# A minibinder for a surface-adhesin E family protein

The target is a surface-adhesin E family protein from Methylopumilus, or possibly one domain of it. Its site combines hydrophobic residues on strands and a helix with loops rich in aspartate and lysine.

Target sequence: MKKLLLITILLGLSVQSYADWTLVDKDNNNQYFVDLSAIKKEGKTIKVPAYINHNKMTKDAPYLSEGLMMEFDCKHNQLRIVFIAPYKKHDLEGEPDDSMRIDDAKWMKSGNKGLGAMFNKACKV

Starting binder, 69 residues: SIEERIIDLFDRASNSSSSSIADLLAEVEELRKTNPGSLSRKARNRLLIMRRYLLYQMAFSSDDDDDDD

Co-folded model of the target and the binder:
Amino acid sequence: MKKLLLITILLGLSVQSYADWTLVDKDNNNQYFVDLSAIKKEGKTIKVPAYINHNKMTKDAPYLSEGLMMEFDCKHNQLRIVFIAPYKKHDLEGEPDDSMRIDDAKWMKSGNKGLGAMFNKACKV
Amino acid sequence: SIEERIIDLFDRASNSSSSSIADLLAEVEELRKTNPGSLSRKARNRLLIMRRYLLYQMAFSSDDDDDDD
């Protein structure tokens, strides 16, 4: 038995347990994903890991993906971003440029697109 | 300092009403444009992240701003 076979098995197990992303919306420039398997209840709200892919960078948005922690108030139809981390690669690959936790972020009314599609999918779970 | 202004701006964005989002975004843009050589890489990245967050808030707020609420 070669040592390379053992290493390959170990890497496969790590990849299999990483995340379960669901595509919930897309537009011409963006794709929106949530991890419904990692929803955490926080009293009256839920926290949901999410991310967005961008088709290309711009000078004002030099990112190809953004990691998000979303908080949803399913009863009052409100959402907010509590963490954001931009990445230079798609699918949260590599290291983020920086990250920011937003404490006491203002609640926003949900909608039907983008972040609102994340809300609709997670709150019907 | 400029760093202290960025911290204060972020705190206001996290705790302010949606009616001040445009003013906050304008202040972010002013800081980016008027201080390109004096901002550290971390401060510049912080302003870009804050800009991104405020744009999300504007997108959700502006659709409903002309209602009675």
């Amino acid at each position: 038995m070669k040592k390379l076979l053992l290493i390959t098995i170990l890497l496969g197990l790590s990849v299999q347990s990483y995340a379960d992303w669901t595509l919930v919306d897309k537009d011409n420039n963006n794709q929106y994903f949530v991890d419904l398997s990692a929803i955490k209840k926080e009293g009256k709200t839920i926290k949901v890991p999410a991310y967005i892919n961008h088709n290309k960078m711009t000078k004002d948005a030099p990112y190809l993906s953004e990691g998000l922690m979303m908080e949803f108030d399913c009863k009052h139809n409100q959402l907010r971003i509590v963490f954001i981390a931009p990445y230079k690669k798609h699918d949260l690959e590599g290291e983020p440029d920086d990250s920011m936790r937003i404490d006491d972020a203002k609640w926003m009314k949900s909608g039907n697109k983008g972040l609102g599609a994340m809300f609709n999918k997670a709150c019907k779970v | 300092s400029i760093e202290e202004r960025i911290i204060d701006l972020f705190d206001r964005a996290s705790n302010s009403s949606s009616s001040s989002i445009a003013d906050l975004l304008a202040e972010v843009e002013e800081l980016r444009k008027t201080n390109p050589g004096s901002l550290s890489r971390k401060a510049r990245n912080r302003l870009l992240i804050m800009r991104r967050y405020l744009l999300y808030q504007m997108a959700f707020s502006s659709d409903d701003d002309d209602d009675d609420d």

The binder's third helix supplies most of the starting interface. Binder I49, Y53 and Y56 lie against target P86, I102 and I81, respectively, while binder R52 forms a salt bridge with target E66.

All structures and effects on binding described here come from computation rather than experiment. Each step modifies the working design, the best so far, and substitutions are carried forward only where stated.

## The loop after helix 3

Step 1. If I introduce F to M at position 60, does binding go down?

Prediction: Yes, it drops. Binder F60 rests against target M108 and L115. Methionine keeps the first contact and reaches target L79 and S110, but loses L115. A flexible chain may fill this spot less well than a flat ring.

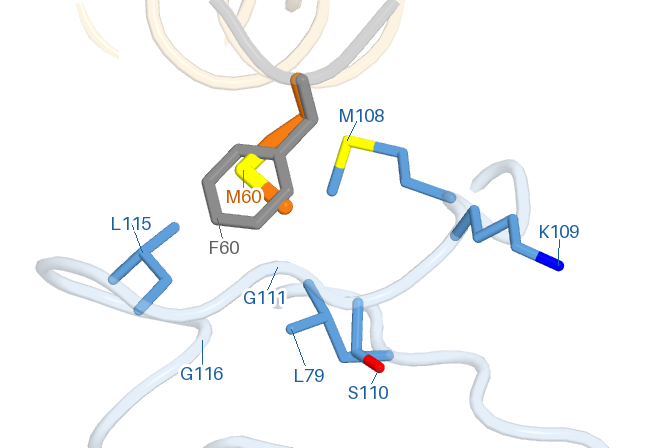
F to M at position 60 near target L79, M108 and L115, with the old side chain gray, the new one orange and target residues blue. Throughout, dashed lines are the polar contacts of just the one model drawn; some don't hold up in repeat predictions, and the text doesn't count them.

Step 2. What is your best estimate: does F to Y at position 60 strengthen, weaken or preserve binding?

Prediction: Strengthens, by this estimate. Tyrosine retains the packing against target M108 and L115 and adds hydrogen bonds to the backbone of target K113 and L115. Its own backbone bonds with that of target K109. The hydroxyl probably anchors a ring that already fits, and Y60 joins the working design.

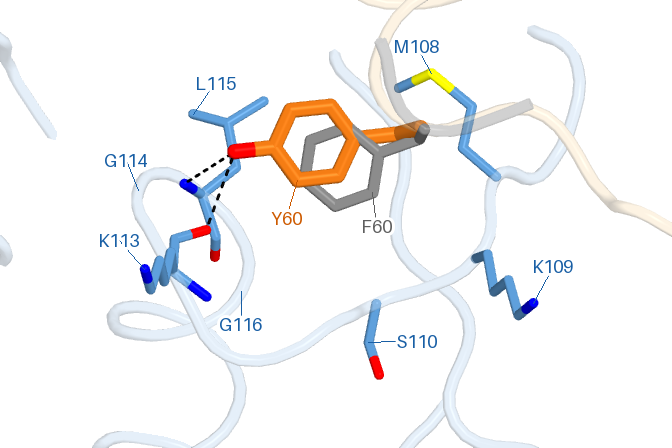
F to Y at position 60, beside target M108, K109, K113 and L115.

Step 3. If Y to H at position 60 goes into the binder, is the complex more or less stable?

Prediction: Much less stable. The binder can no longer be placed reliably on the target. Histidine is smaller and more polar, so it may neither cover target M108 and L115 nor reach tyrosine's hydrogen-bond partners.

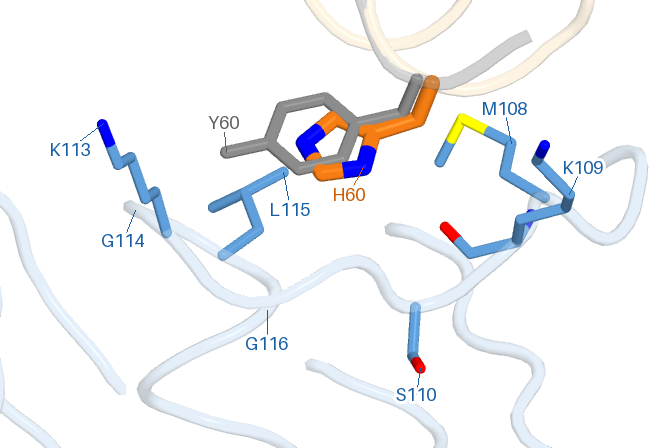
Y to H at position 60, beside target M108, K113 and L115.

## Helix 1 and the central interface

Step 4. Does A to F at position 13 strengthen the binder's hold on the target?

Prediction: No, binding gets weaker. This helix 1 alanine has no consistent target contact, and phenylalanine only grazes target M100. Although binder I49 gains contact with target I84, the new ring seems to add bulk without finding a pocket.

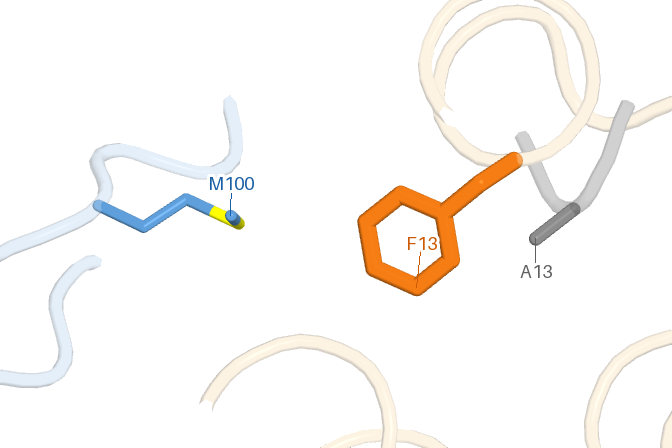
A to F at position 13 near target M100, with the old binder overlaid on the new pose.

Step 5. How do I to W at position 49 and L to N at position 55 look for binding?

Prediction: Very poor; binding deteriorates sharply, with no dependable arrangement of the complex. In helix 3, binder I49 nestles among target P86, D98, S99 and M100, while binder L55 touches target D60. Tryptophan may be too large for that space, but the two substitutions cannot be judged separately.

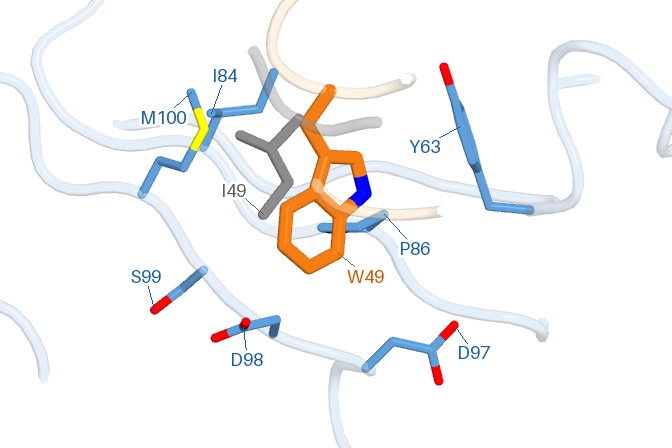
I to W at position 49, among target P86, D98, S99 and M100.

Step 6. Are R to Y at position 52 and S to G at position 61 likely to make the binder stickier?

Prediction: No, likely far less sticky, and its placement becomes uncertain. Binder R52 lies against target Y63 and I84 and pairs with target E66, whereas binder S61 has no lasting contact. Losing the salt bridge is a plausible cause, though glycine may also loosen the loop.

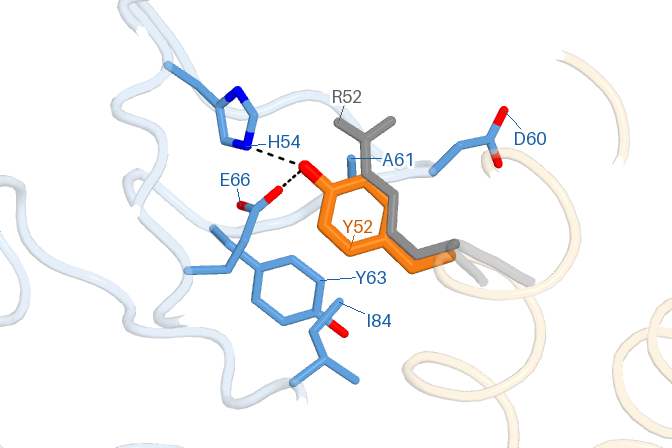
R to Y at position 52, near target Y63, E66 and I84.

Step 7. If I introduce A to E at position 13, does binding go down?

Prediction: Yes, it drops steeply. Unlike alanine, glutamate touches target K106 and hydrogen-bonds to it through the binder's backbone. However, binder Y53 leaves target I81 for A105 and K106, and binder R46 stops packing against target D98. The new contact may come at the expense of central packing.

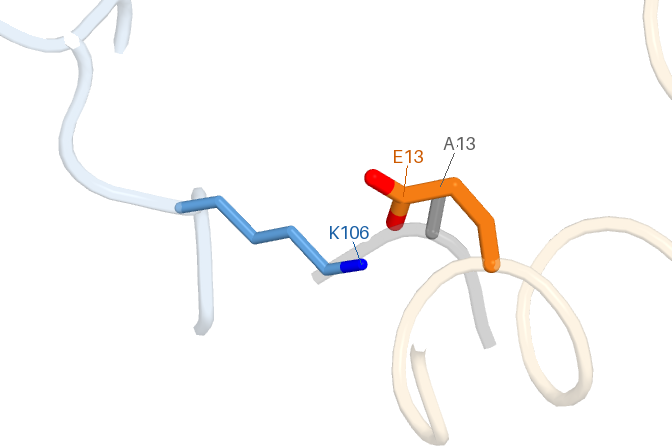
A to E at position 13, beside target K106.

Step 8. With Y to L at position 53 and Y to V at position 60, is the complex more or less stable?

Prediction: Far less stable, with no clear binding position. The pair removes one ring from target I81 and I102 and another from target M108 and L115, along with the hydroxyl of binder Y60. Smaller aliphatic side chains probably cover these patches poorly, though each one's share is unknown.

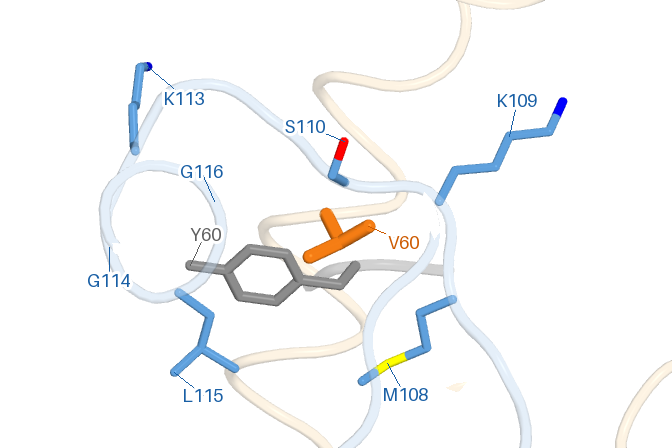
Y to V at position 60, near target M108, K113 and L115.

## Along helix 3

Step 9. Does Q to R at position 57 strengthen the binder's hold?

Prediction: Yes, it strengthens binding. Glutamine touches target M108, and arginine extends to target K106 as well. No salt bridge appears here, so longer reach is a likelier explanation than charge. R57 enters the working design, despite lost packing between binder R46 and target D98, and binder R52 and target Y63.

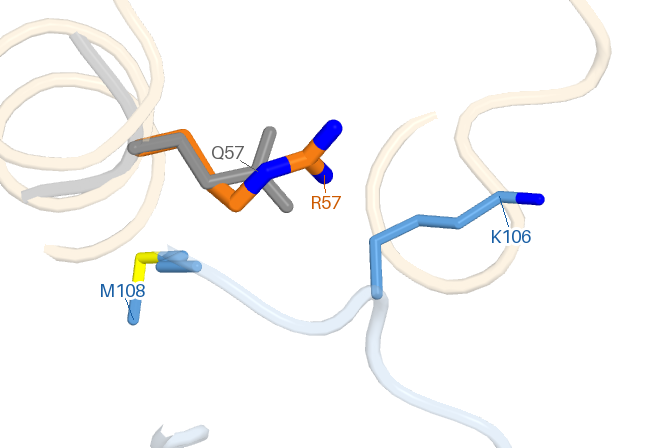
Q to R at position 57, beside target K106 and M108.

Step 10. By your best estimate, does Y to I at position 53 strengthen, weaken or preserve binding?

Prediction: Weakens, by this estimate. Isoleucine keeps tyrosine's partners, target I81 and I102, and even adds target I84. The contacts alone do not explain the decline.

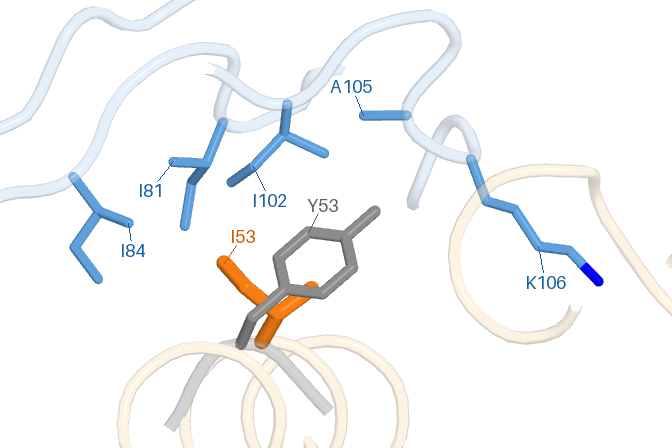
Y to I at position 53, among target I81, I84 and I102.

Step 11. How does Y to N at position 56 look for binding?

Prediction: Poor; binding deteriorates greatly, and the model cannot settle on a complex. Binder Y56 hydrogen-bonds to target E66 while covering target I81 and L115. Asparagine can form hydrogen bonds, but is probably too short and polar to do both jobs.

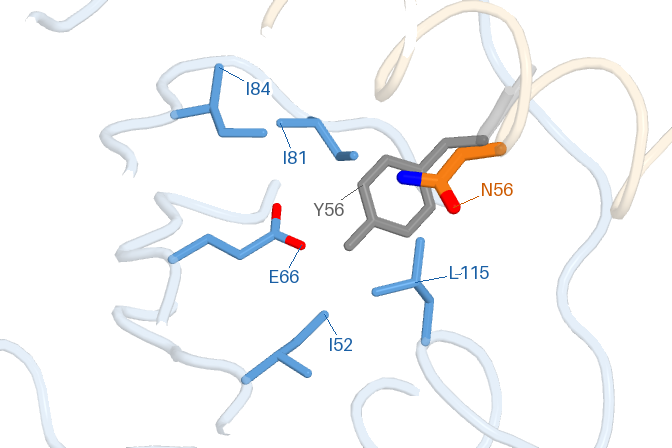
Y to N at position 56, near target E66, I81 and L115.

Step 12. Is R to F at position 51 likely to make the binder stickier?

Prediction: No, likely less sticky. Arginine holds target D60 through packing, a salt bridge and a hydrogen bond to its backbone. Phenylalanine maintains no target contact, which suggests that this acidic loop prefers a positive partner.

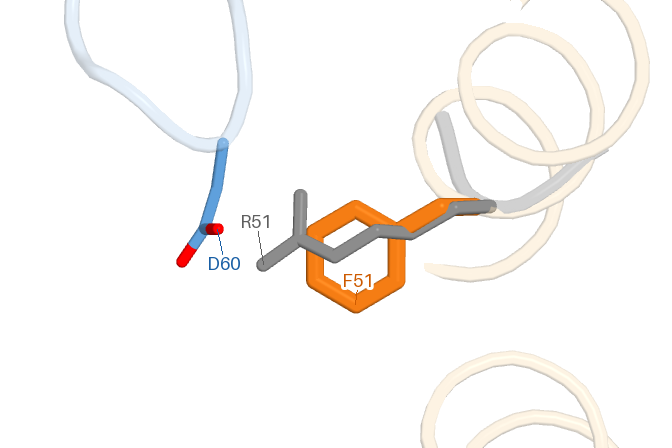
R to F at position 51, beside target D60.

Step 13. If I introduce R to L at position 46 and R to E at position 52, does binding go down?

Prediction: Yes, it falls a long way, leaving no trustworthy bound structure. These arginines form salt bridges with target D98 and E66, respectively. Leucine cannot replace the first, and glutamate would face a like charge at the second. Either or both could be responsible.

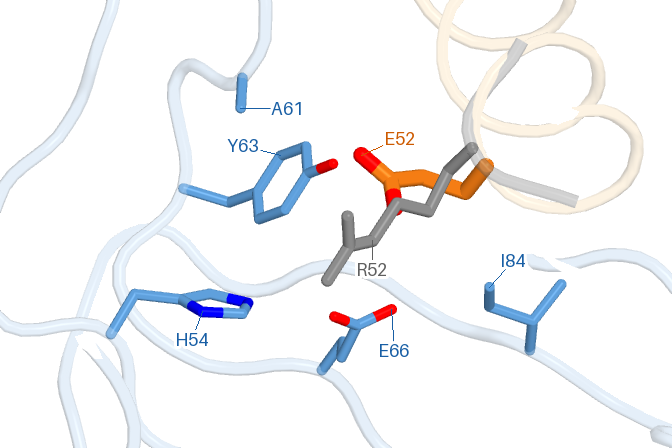
R to E at position 52 near target E66 and I84, with the variant overlaid on the earlier design's pose.

Step 14. With L to V at position 48 and R to P at position 57, is the complex more or less stable?

Prediction: Much less stable, and its geometry is unresolved. Binder L48 meets target P62, and binder R57 meets target K106 and M108. Valine shortens the reach and proline tends to disrupt helices, but their effects are not separated here.

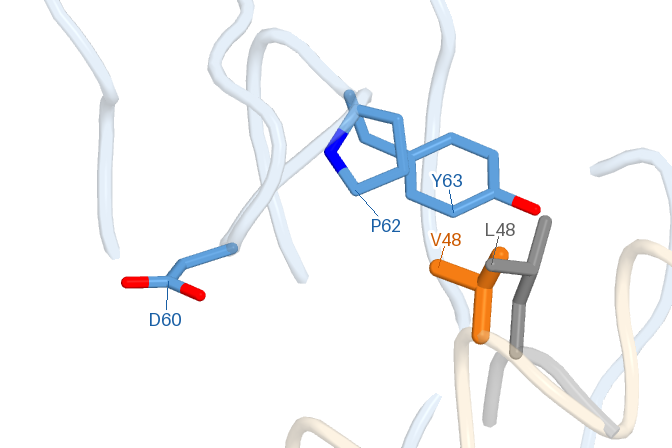
L to V at position 48, near target D60, P62 and Y63.

## The target's loops and the binder's tail

Step 15. Do S to R at position 14 and D to A at position 63 strengthen the binder's hold?

Prediction: Yes, they strengthen binding greatly. In helix 1, serine only brushes target residues 102 to 106, whereas arginine lies against target M100 and hydrogen-bonds to the backbone of target R101. In the tail, aspartate has no stable partner, whereas alanine contacts target Q78, W107 and M108, with a backbone-to-backbone hydrogen bond to W107. Both may contribute, and both join the working design.

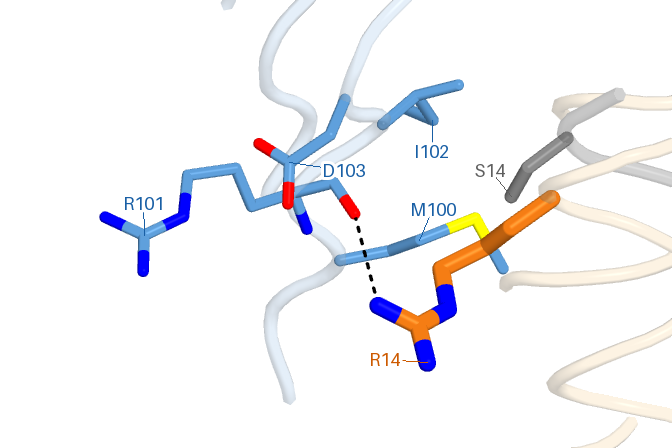
S to R at position 14, beside target M100 and R101.

Step 16. What is your estimate for R to M at position 46: does it strengthen, weaken or preserve binding?

Prediction: Weakens it greatly. This helix 3 position trades a salt bridge with target D98 for a glancing contact with target M100. Binder R14 also loses target M100 and R101. Binder K42 now pairs with target D98, apparently without making up the loss.

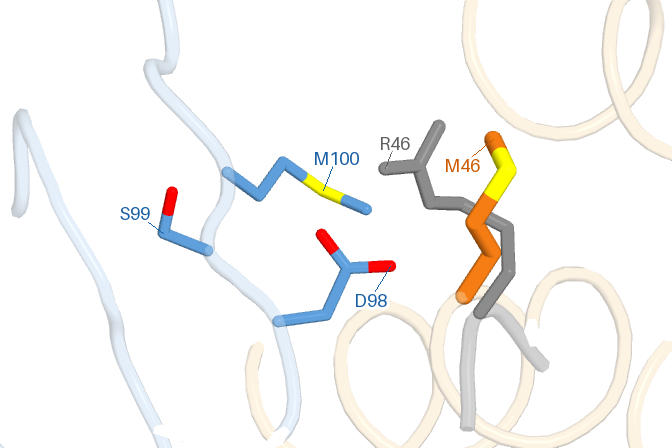
R to M at position 46, near target D98 and M100.

Step 17. How does M to Y at position 50 look for binding?

Prediction: Very poor; binding deteriorates sharply. Both side chains reach target M100 from helix 3, but with tyrosine, binder R14 loses target M100 and R101, and binder R52 loses target I84. The rigid ring may crowd its neighbours.

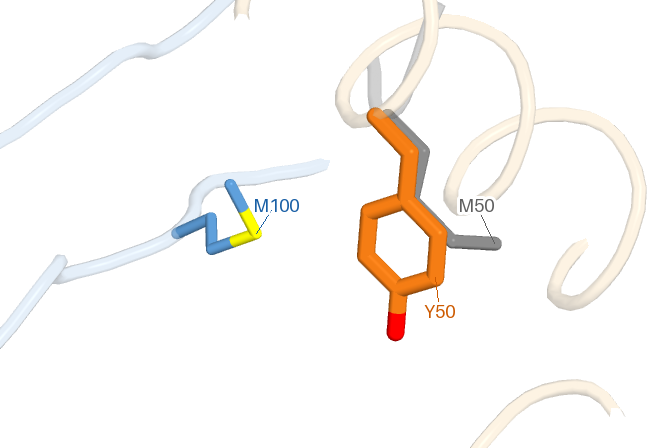
M to Y at position 50, beside target M100.

Step 18. Is R to Y at position 51 likely to make the binder stickier?

Prediction: No, likely much less sticky. Tyrosine touches and hydrogen-bonds to target D60, but the salt bridges to it from binder positions 51 and 32 disappear, as do the contacts of binder R14. As with phenylalanine, a neutral ring seems a poor replacement for the charge.

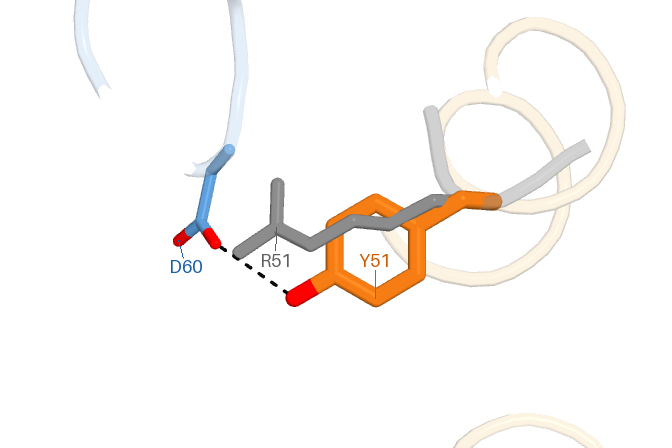
R to Y at position 51, beside target D60.

Step 19. If I introduce N to K at position 15, does binding go down?

Prediction: Yes, it drops. This helix 1 asparagine has no regular target contact, and lysine only skims target K106, possibly meeting charge repulsion. Binder R14 loses its hydrogen bond to target R101, and binder Y60 and D66 lose packing against target S110 and K109, respectively.

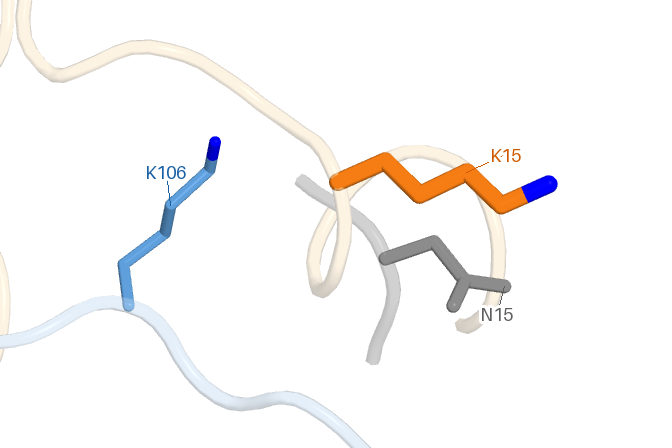
N to K at position 15, near target K106.

## The whole interface

The best design overall comes from step 15 and is predicted to bind far better than the start, with a confidently modelled interface. It carries S to R at position 14, Q to R at position 57, F to Y at position 60 and D to A at position 63.

Final binder: SIEERIIDLFDRARNSSSSSIADLLAEVEELRKTNPGSLSRKARNRLLIMRRYLLYRMAYSSADDDDDD

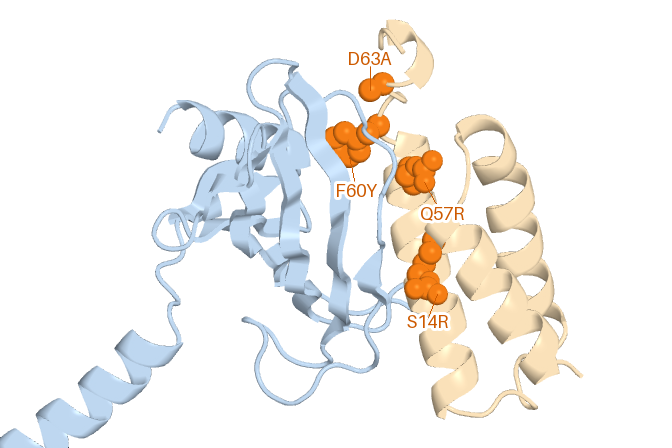
The final complex, with the target pale blue, the binder pale orange and side chains that differ from the start as orange spheres.

The predictions favor tyrosines at binder positions 53, 56 and 60, covering target I81, I102, M108 and L115, with the last two tyrosines also supplying hydrogen bonds. Binder L48, I49 and M50 extend the nonpolar packing. Around it, they favor arginines at binder positions 46, 51 and 52, facing target D98, D60 and E66, although the evidence for positions 48, 49 and 52 comes from paired substitutions. At the edges, they favor a long arginine at position 57 and the combination of binder R14 and A63, both of which hydrogen-bond to the target's backbone.

By the same predictions, a binder should avoid shrinking the tyrosines, removing positive charge opposite the target's acidic residues, or placing a bulky ring at position 13 or 50, glutamate at 13 or lysine at 15.